Editing a minibinder against bacterial 3-isopropylmalate dehydratase

A phenylalanine on a helix of the target, bacterial 3-isopropylmalate dehydratase, stood out at this site, with side chains from across the 90-residue starting minibinder gathered around it. All structures and outcomes here came from computer prediction and may not reflect real binding.

Target sequence: MIRGHVWKFGANINTDVIMPGHVYDQSEAIQTKAAFAGVRPGFSDIFQAGDLIVAGTNFGTGSSRPAARSLRNLGCACLVADSINSLFFRNCVNFGLLALECEGVSALVEEGGELEIDIDNWQLREIGTGKVLPILPVPPRLLAIMRGGGIFPVLEREGLIVVQR

Starting binder: MSIIEKNKELFEELFKGTDNLMDQLMVFKQVYKELNPGVPPKKIIMYFFKFSKIKVTEDAKDNPKFRELMKYMAEILVEELEEEEKEEKQ

Modelled complex:
């Protein structure tokens, strides 16, 4: 069960909105601080670890930049959108960001609201209203990678690689 | 002389900025593509493992799960490189 406060964005969020082009060659920390800065100045300063991001249709369009990493590093417990761009979804898997499609979620919740997400039963509930929507289930193998911290942490946990530190 | 031997010092320096392997892969992909235009994306991952502190274990040999995860990673990398080419031409 995942529960958190919602930061809400619109439809057709491009990866350049999530990770602005001017920070593309900058450090991970600078990229994280710039998350959504073009549409929400100072977002990284007000976002709390464990918070949720909600968006409309077609989230994550555009370039293949590591925007999913920025959201994971921000402490986003879950990204929920009406629909998610397929390449961006796979990057969420690779970087270990829990990303879920839930048709109607953008209409269900307002910013500052709170969601409770049940990935065992594939539904979410808006806490203030009690309204429930179904979540599009994530295949178990992909979910395990998302929840496992990304593909390299999973490879390491499964004993398939060893990282010399 | 292999590409690994020619560029070892460069990548050691580039990787000092982070211990995160996915970050290192993304930096490696960008720099390696610039130095070796036309290199197949599958080879980028193979060479990344050789420049990194990653050791593939004996349990990974002939392991279908390892092969599947590597294939998944390579497919995403191909899609990323193709999308970047479209943006450069626009």

That phenylalanine was the target's F152. Nearby, a short binder strand paired with the target's backbone, while the binder's fourth helix ran along the target's L155, R90 and L87. Each design edited the parent, meaning the best binder so far.

The first design changed M to R at position 26, in the binder's second helix, where methionine only grazed the target's F95. It was predicted to outperform the starting binder and became the parent. Arginine lay against F95 and hydrogen-bonded to the target's N91, so its long stem and polar tip probably suited a spot where aromatic and polar groups met.

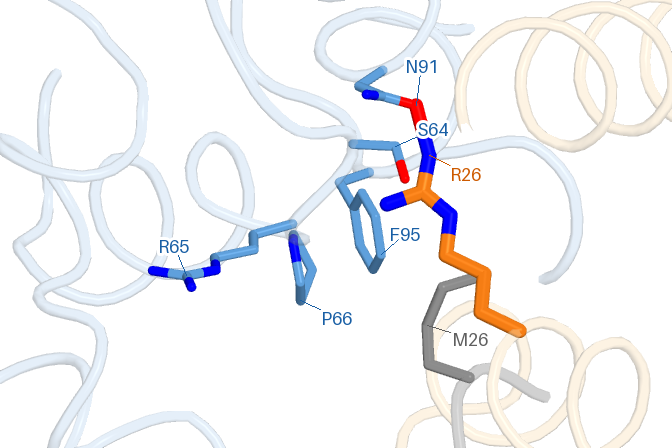
M to R at position 26 near target N91 and F95, with the old side chain gray, the new one orange and target residues blue. Throughout, dashed lines are the polar contacts of just the one model drawn; the text follows the consensus of the predictions, so the two can differ.

The next design combined K to S at position 55, on the strand, with E to D at position 68, in the fourth helix. K55 had shared a backbone hydrogen bond with target V162, and E68 a salt bridge with target R141. No net effect on binding was predicted, and the parent stayed. Both links survived, plausibly because one needed only the backbone and the other an acidic group.

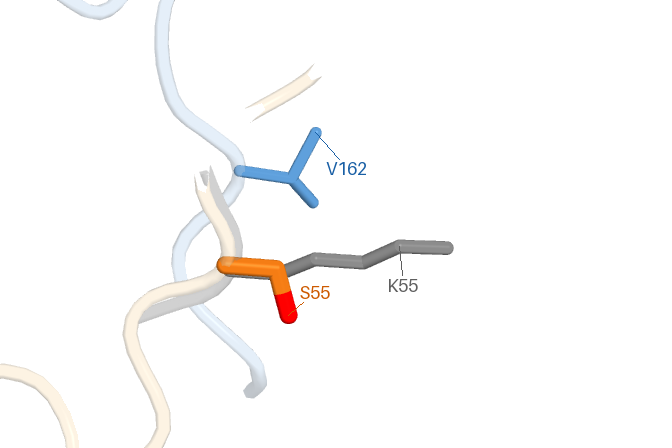
K to S at position 55, with target V162.

In the first helix, G to S at position 17 replaced a residue with no lasting target contact. The binding prediction was unchanged, and the edit was dropped. Serine found no steady partner either.

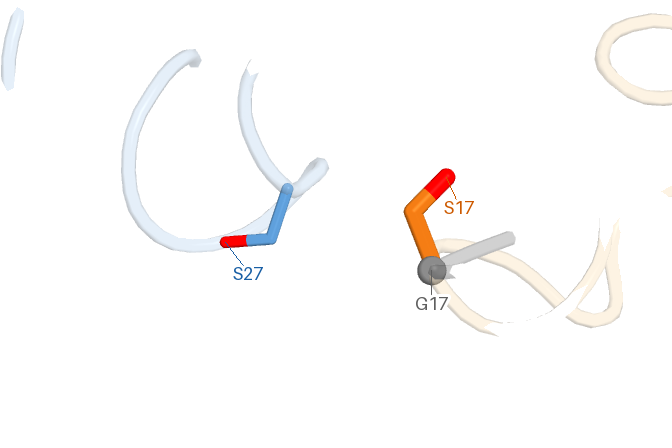
G to S at position 17, with target S27.

D to Q at position 23, in the second helix, removed an acid that paired with target R69 but also sat near the like-charged target E28. The modelled association was about as strong as the parent's, so aspartate remained. Glutamine rested on the target's P66 and F95; this packing and relief from repulsion may have offset the lost salt bridge.

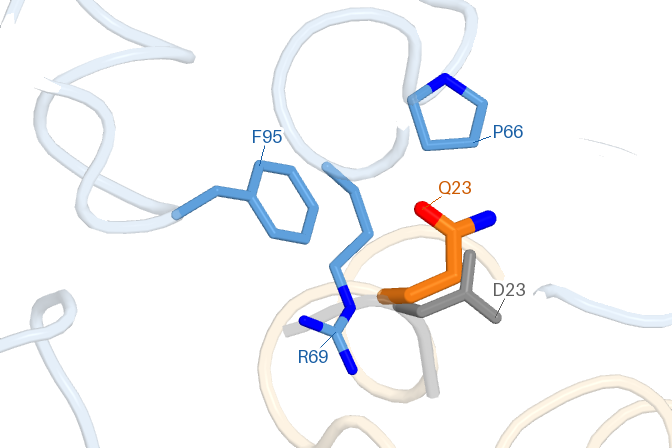
D to Q at position 23, with target P66, R69 and F95.

F to I at position 66 altered a fourth-helix residue that had leaned on the target's L155 and L160. This binder was expected to stick far worse than the parent and was rejected. It could not be placed reliably on the target. Isoleucine is also hydrophobic, but its shorter, branched shape probably could not fill the ring's space.

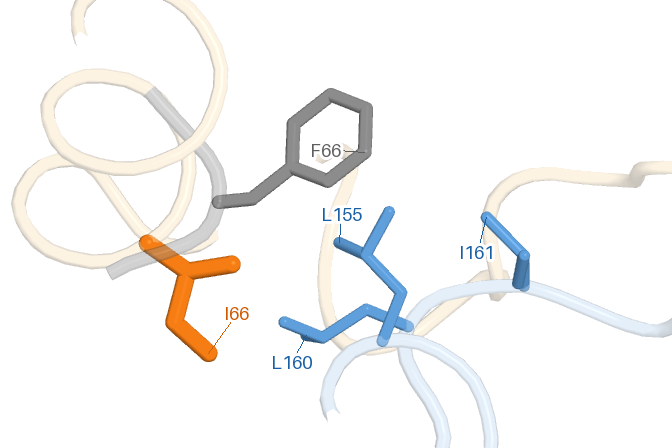
F to I at position 66, overlaid on the parent's pose, with target L155 and L160.

N to I at position 20, in a loop, came with E to R at position 80, in the fourth helix. N20 had only brushed the target's E28, R69, R72 and F95, while E80 lay against target S64. The pair was predicted to fall far short of the parent and was discarded. No dependable binding arrangement emerged. Reversing a charge near an arginine-rich surface was one possible cause, and losing a polar loop residue another.

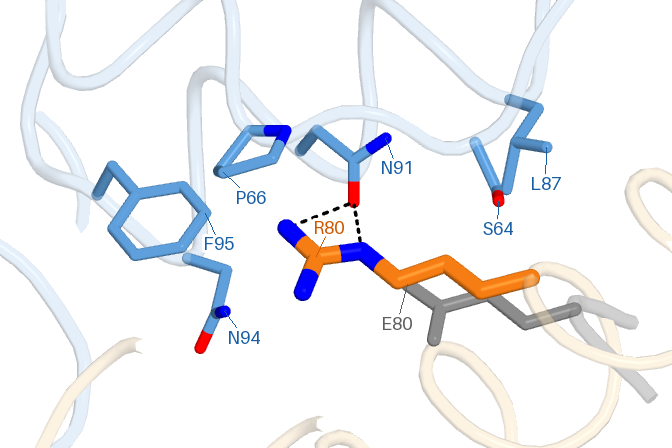
E to R at position 80, with target S64, L87 and N91.

Next came I to Q at position 76, where the fourth-helix isoleucine had rested on target R90. The computed effect on binding was negligible, and the parent stood. Glutamine kept that contact and added a hydrogen bond to R90, but binder Y72 lost its packing against target R90 and I151, perhaps cancelling any benefit.

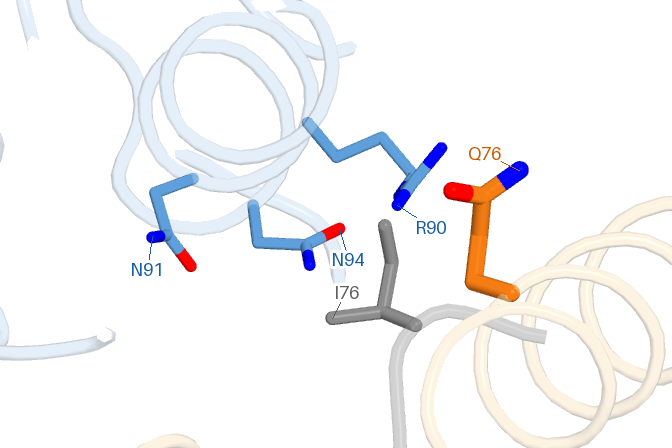
I to Q at position 76, with target R90, N91 and N94.

F to Y at position 49, in the third helix, was paired with A to L at position 60, in a loop. The old residues had touched target F152 and L160, respectively. The prediction was a large loss, and neither edit was kept. The model gave no trustworthy complex. A hydroxyl in a hydrophobic cluster or extra bulk in a snug spot could each have been responsible.

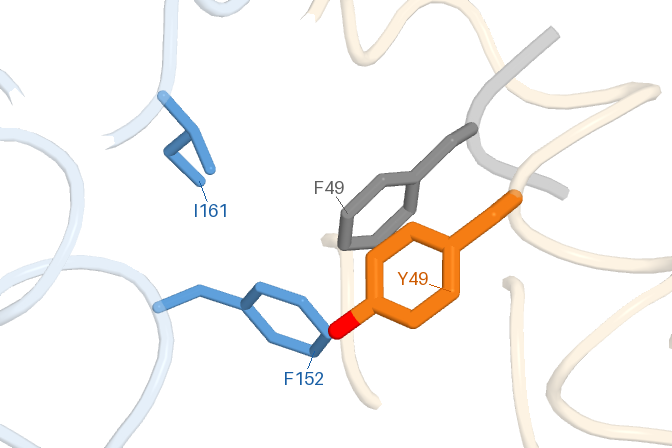
F to Y at position 49, with target F152 and I161.

E to L at position 87, late in the fourth helix, replaced a residue that skimmed the target's G62 and S63. Modelled binding was about as strong as before, leaving the parent in place. Leucine made no persistent contact, probably because this polar loop offered it little to bury against.

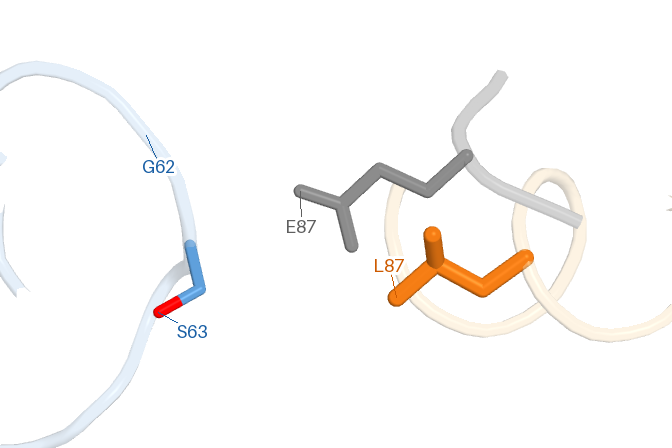
E to L at position 87, with target G62 and S63.

D to P at position 59, in a loop, accompanied Y to F at position 72, in the fourth helix. D59 had lightly touched target G159 and L160, and Y72 had covered target R90, V93, L142 and I151. This binder was expected to hold about as well as the parent and was set aside. Proline had no regular partner, while phenylalanine retained the contacts except I151, suggesting that the hydroxyl was dispensable.

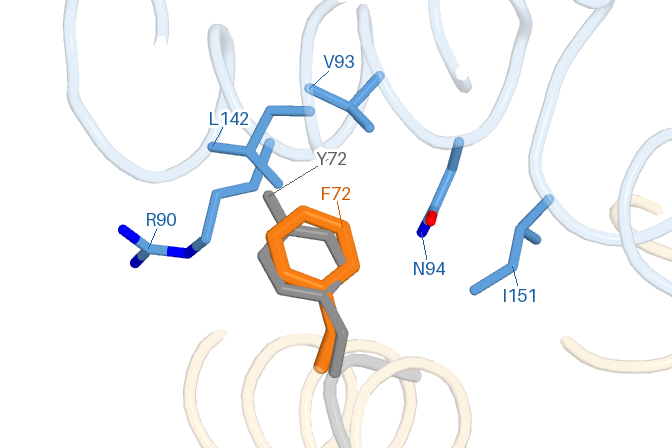
Y to F at position 72, with target R90, V93, L142 and I151.

Another design joined Y to F at position 72 with I to T at position 76, one helical turn away. Both old side chains had lain against target R90. It was predicted to outperform the parent and replaced it. F72 packed against target R90, V93, N94 and L142, while T76 stayed on R90 and hydrogen-bonded to N94. Since F72 had brought no gain alongside P59, the small polar threonine, or its fit with the ring, was a likely contributor, though T76 was never tested alone.

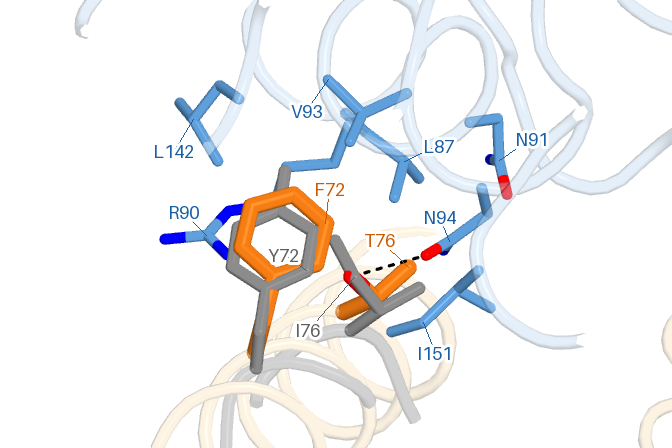
Y to F at position 72 and I to T at position 76, with target R90, V93, N94 and L142.

T to M at position 57, just past the strand, was combined with F to S at position 72. T57 had hydrogen-bonded to the backbone of target G159 and L160 and touched target I161; F72 had covered the patch around target V93. Predicted binding was severely impaired, and the parent was retained. Methionine kept the backbone pairing and packing with L160 but lost threonine's side-chain hydrogen bonds, and serine hardly reached the target. Either loss could have explained the decline.

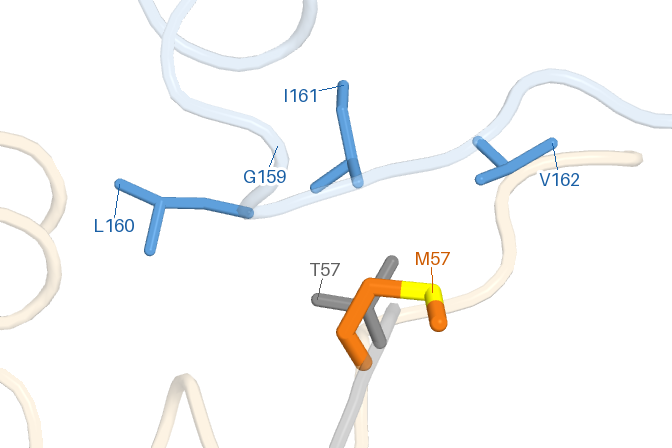
T to M at position 57, with target G159, L160 and I161.

E to I at position 75 and E to D at position 79 changed fourth-helix acids that both formed salt bridges with target R90. E79 had also hydrogen-bonded to target S86 and the backbone of target L87, and packed against L87. The prediction was a clear loss, so both glutamates stayed. I75 had no stable contact and D79 kept only the salt bridge, suggesting that charge, reach or both mattered here.

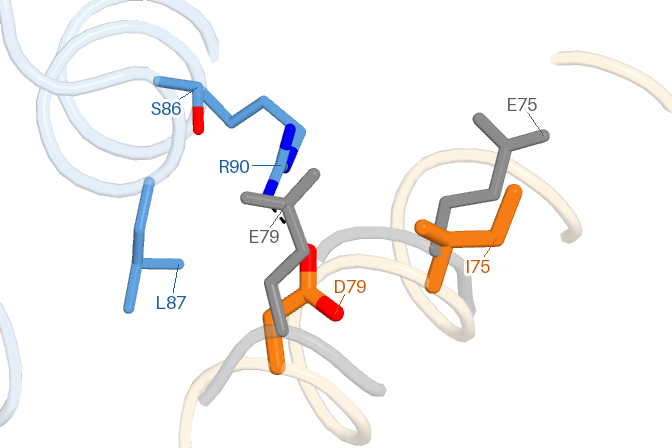
E to I at position 75 and E to D at position 79, with target S86, L87 and R90.

M to I at position 22 changed a second-helix residue nestled against target N94, F95 and F152. Computed binding was on a par with the parent's, and methionine was kept. Isoleucine reached the same partners, so this spot seemed to accept either hydrophobic shape.

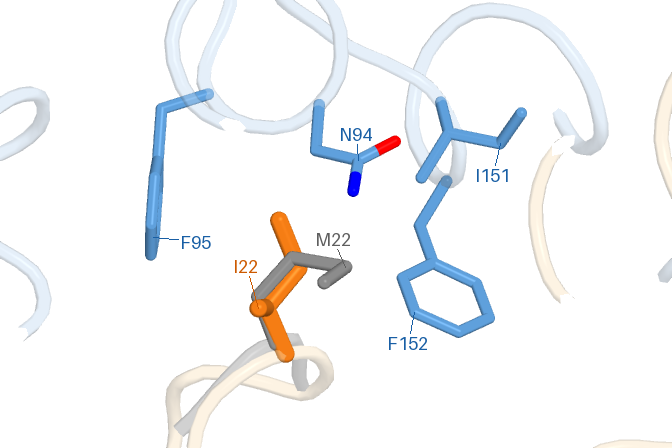
M to I at position 22, with target N94, F95 and F152.

D to E at position 23 came with E to D at position 80. D23 had paired with target R69 while lying near target E28, and E80 now rested on target L87. This binder was expected to stick better and became the parent. E23 kept the salt bridge, packed against R69 and no longer sat close to E28, while D80 hydrogen-bonded to target S64 and N91. Each acid's length may have suited its surroundings better, but their contributions were not separated.

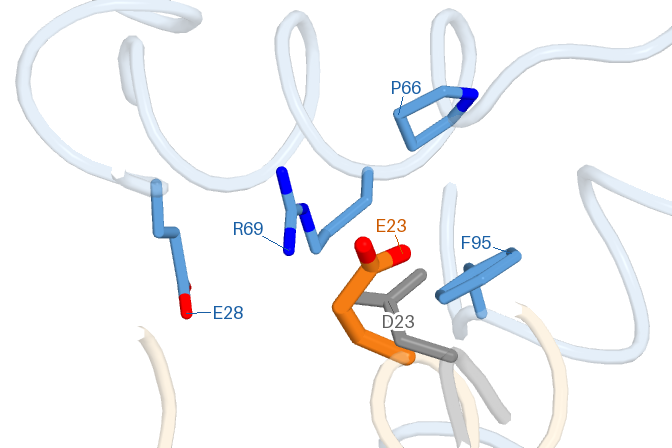
D to E at position 23, with target E28 and R69.

That design was the best overall, with a confidently modelled interface and far better predicted binding than the start. It carried E23, R26, F72, T76 and D80.

Final binder: MSIIEKNKELFEELFKGTDNLMEQLRVFKQVYKELNPGVPPKKIIMYFFKFSKIKVTEDAKDNPKFRELMKFMAETLVEDLEEEEKEEKQ

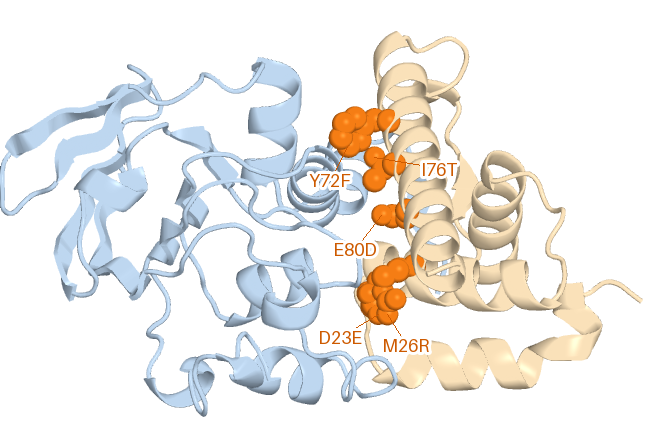
The final complex, with the target pale blue, the binder pale orange and side chains that differ from the start as orange spheres.

The predictions favored a hydrophobic center, with binder L21, M22, L25, F48, F49 and M73 around target F152, and aromatic rings at binder positions 66 and 72. The strand's backbone pairing tolerated a side-chain change at 55, and threonine at 57 added hydrogen bonds beside it. Around this center, the preferred binder had arginine at 26, threonine at 76, an acid at 68 facing target R141, glutamates at 23 for target R69 and at 75 and 79 for target R90, and aspartate at 80 for target S64 and N91.

The clearest edit to avoid was isoleucine at 66. The predictions also argued, though only in paired edits, against isoleucine at 20 with arginine at 80, tyrosine at 49 with leucine at 60, methionine at 57 with serine at 72, and isoleucine at 75 with aspartate at 79.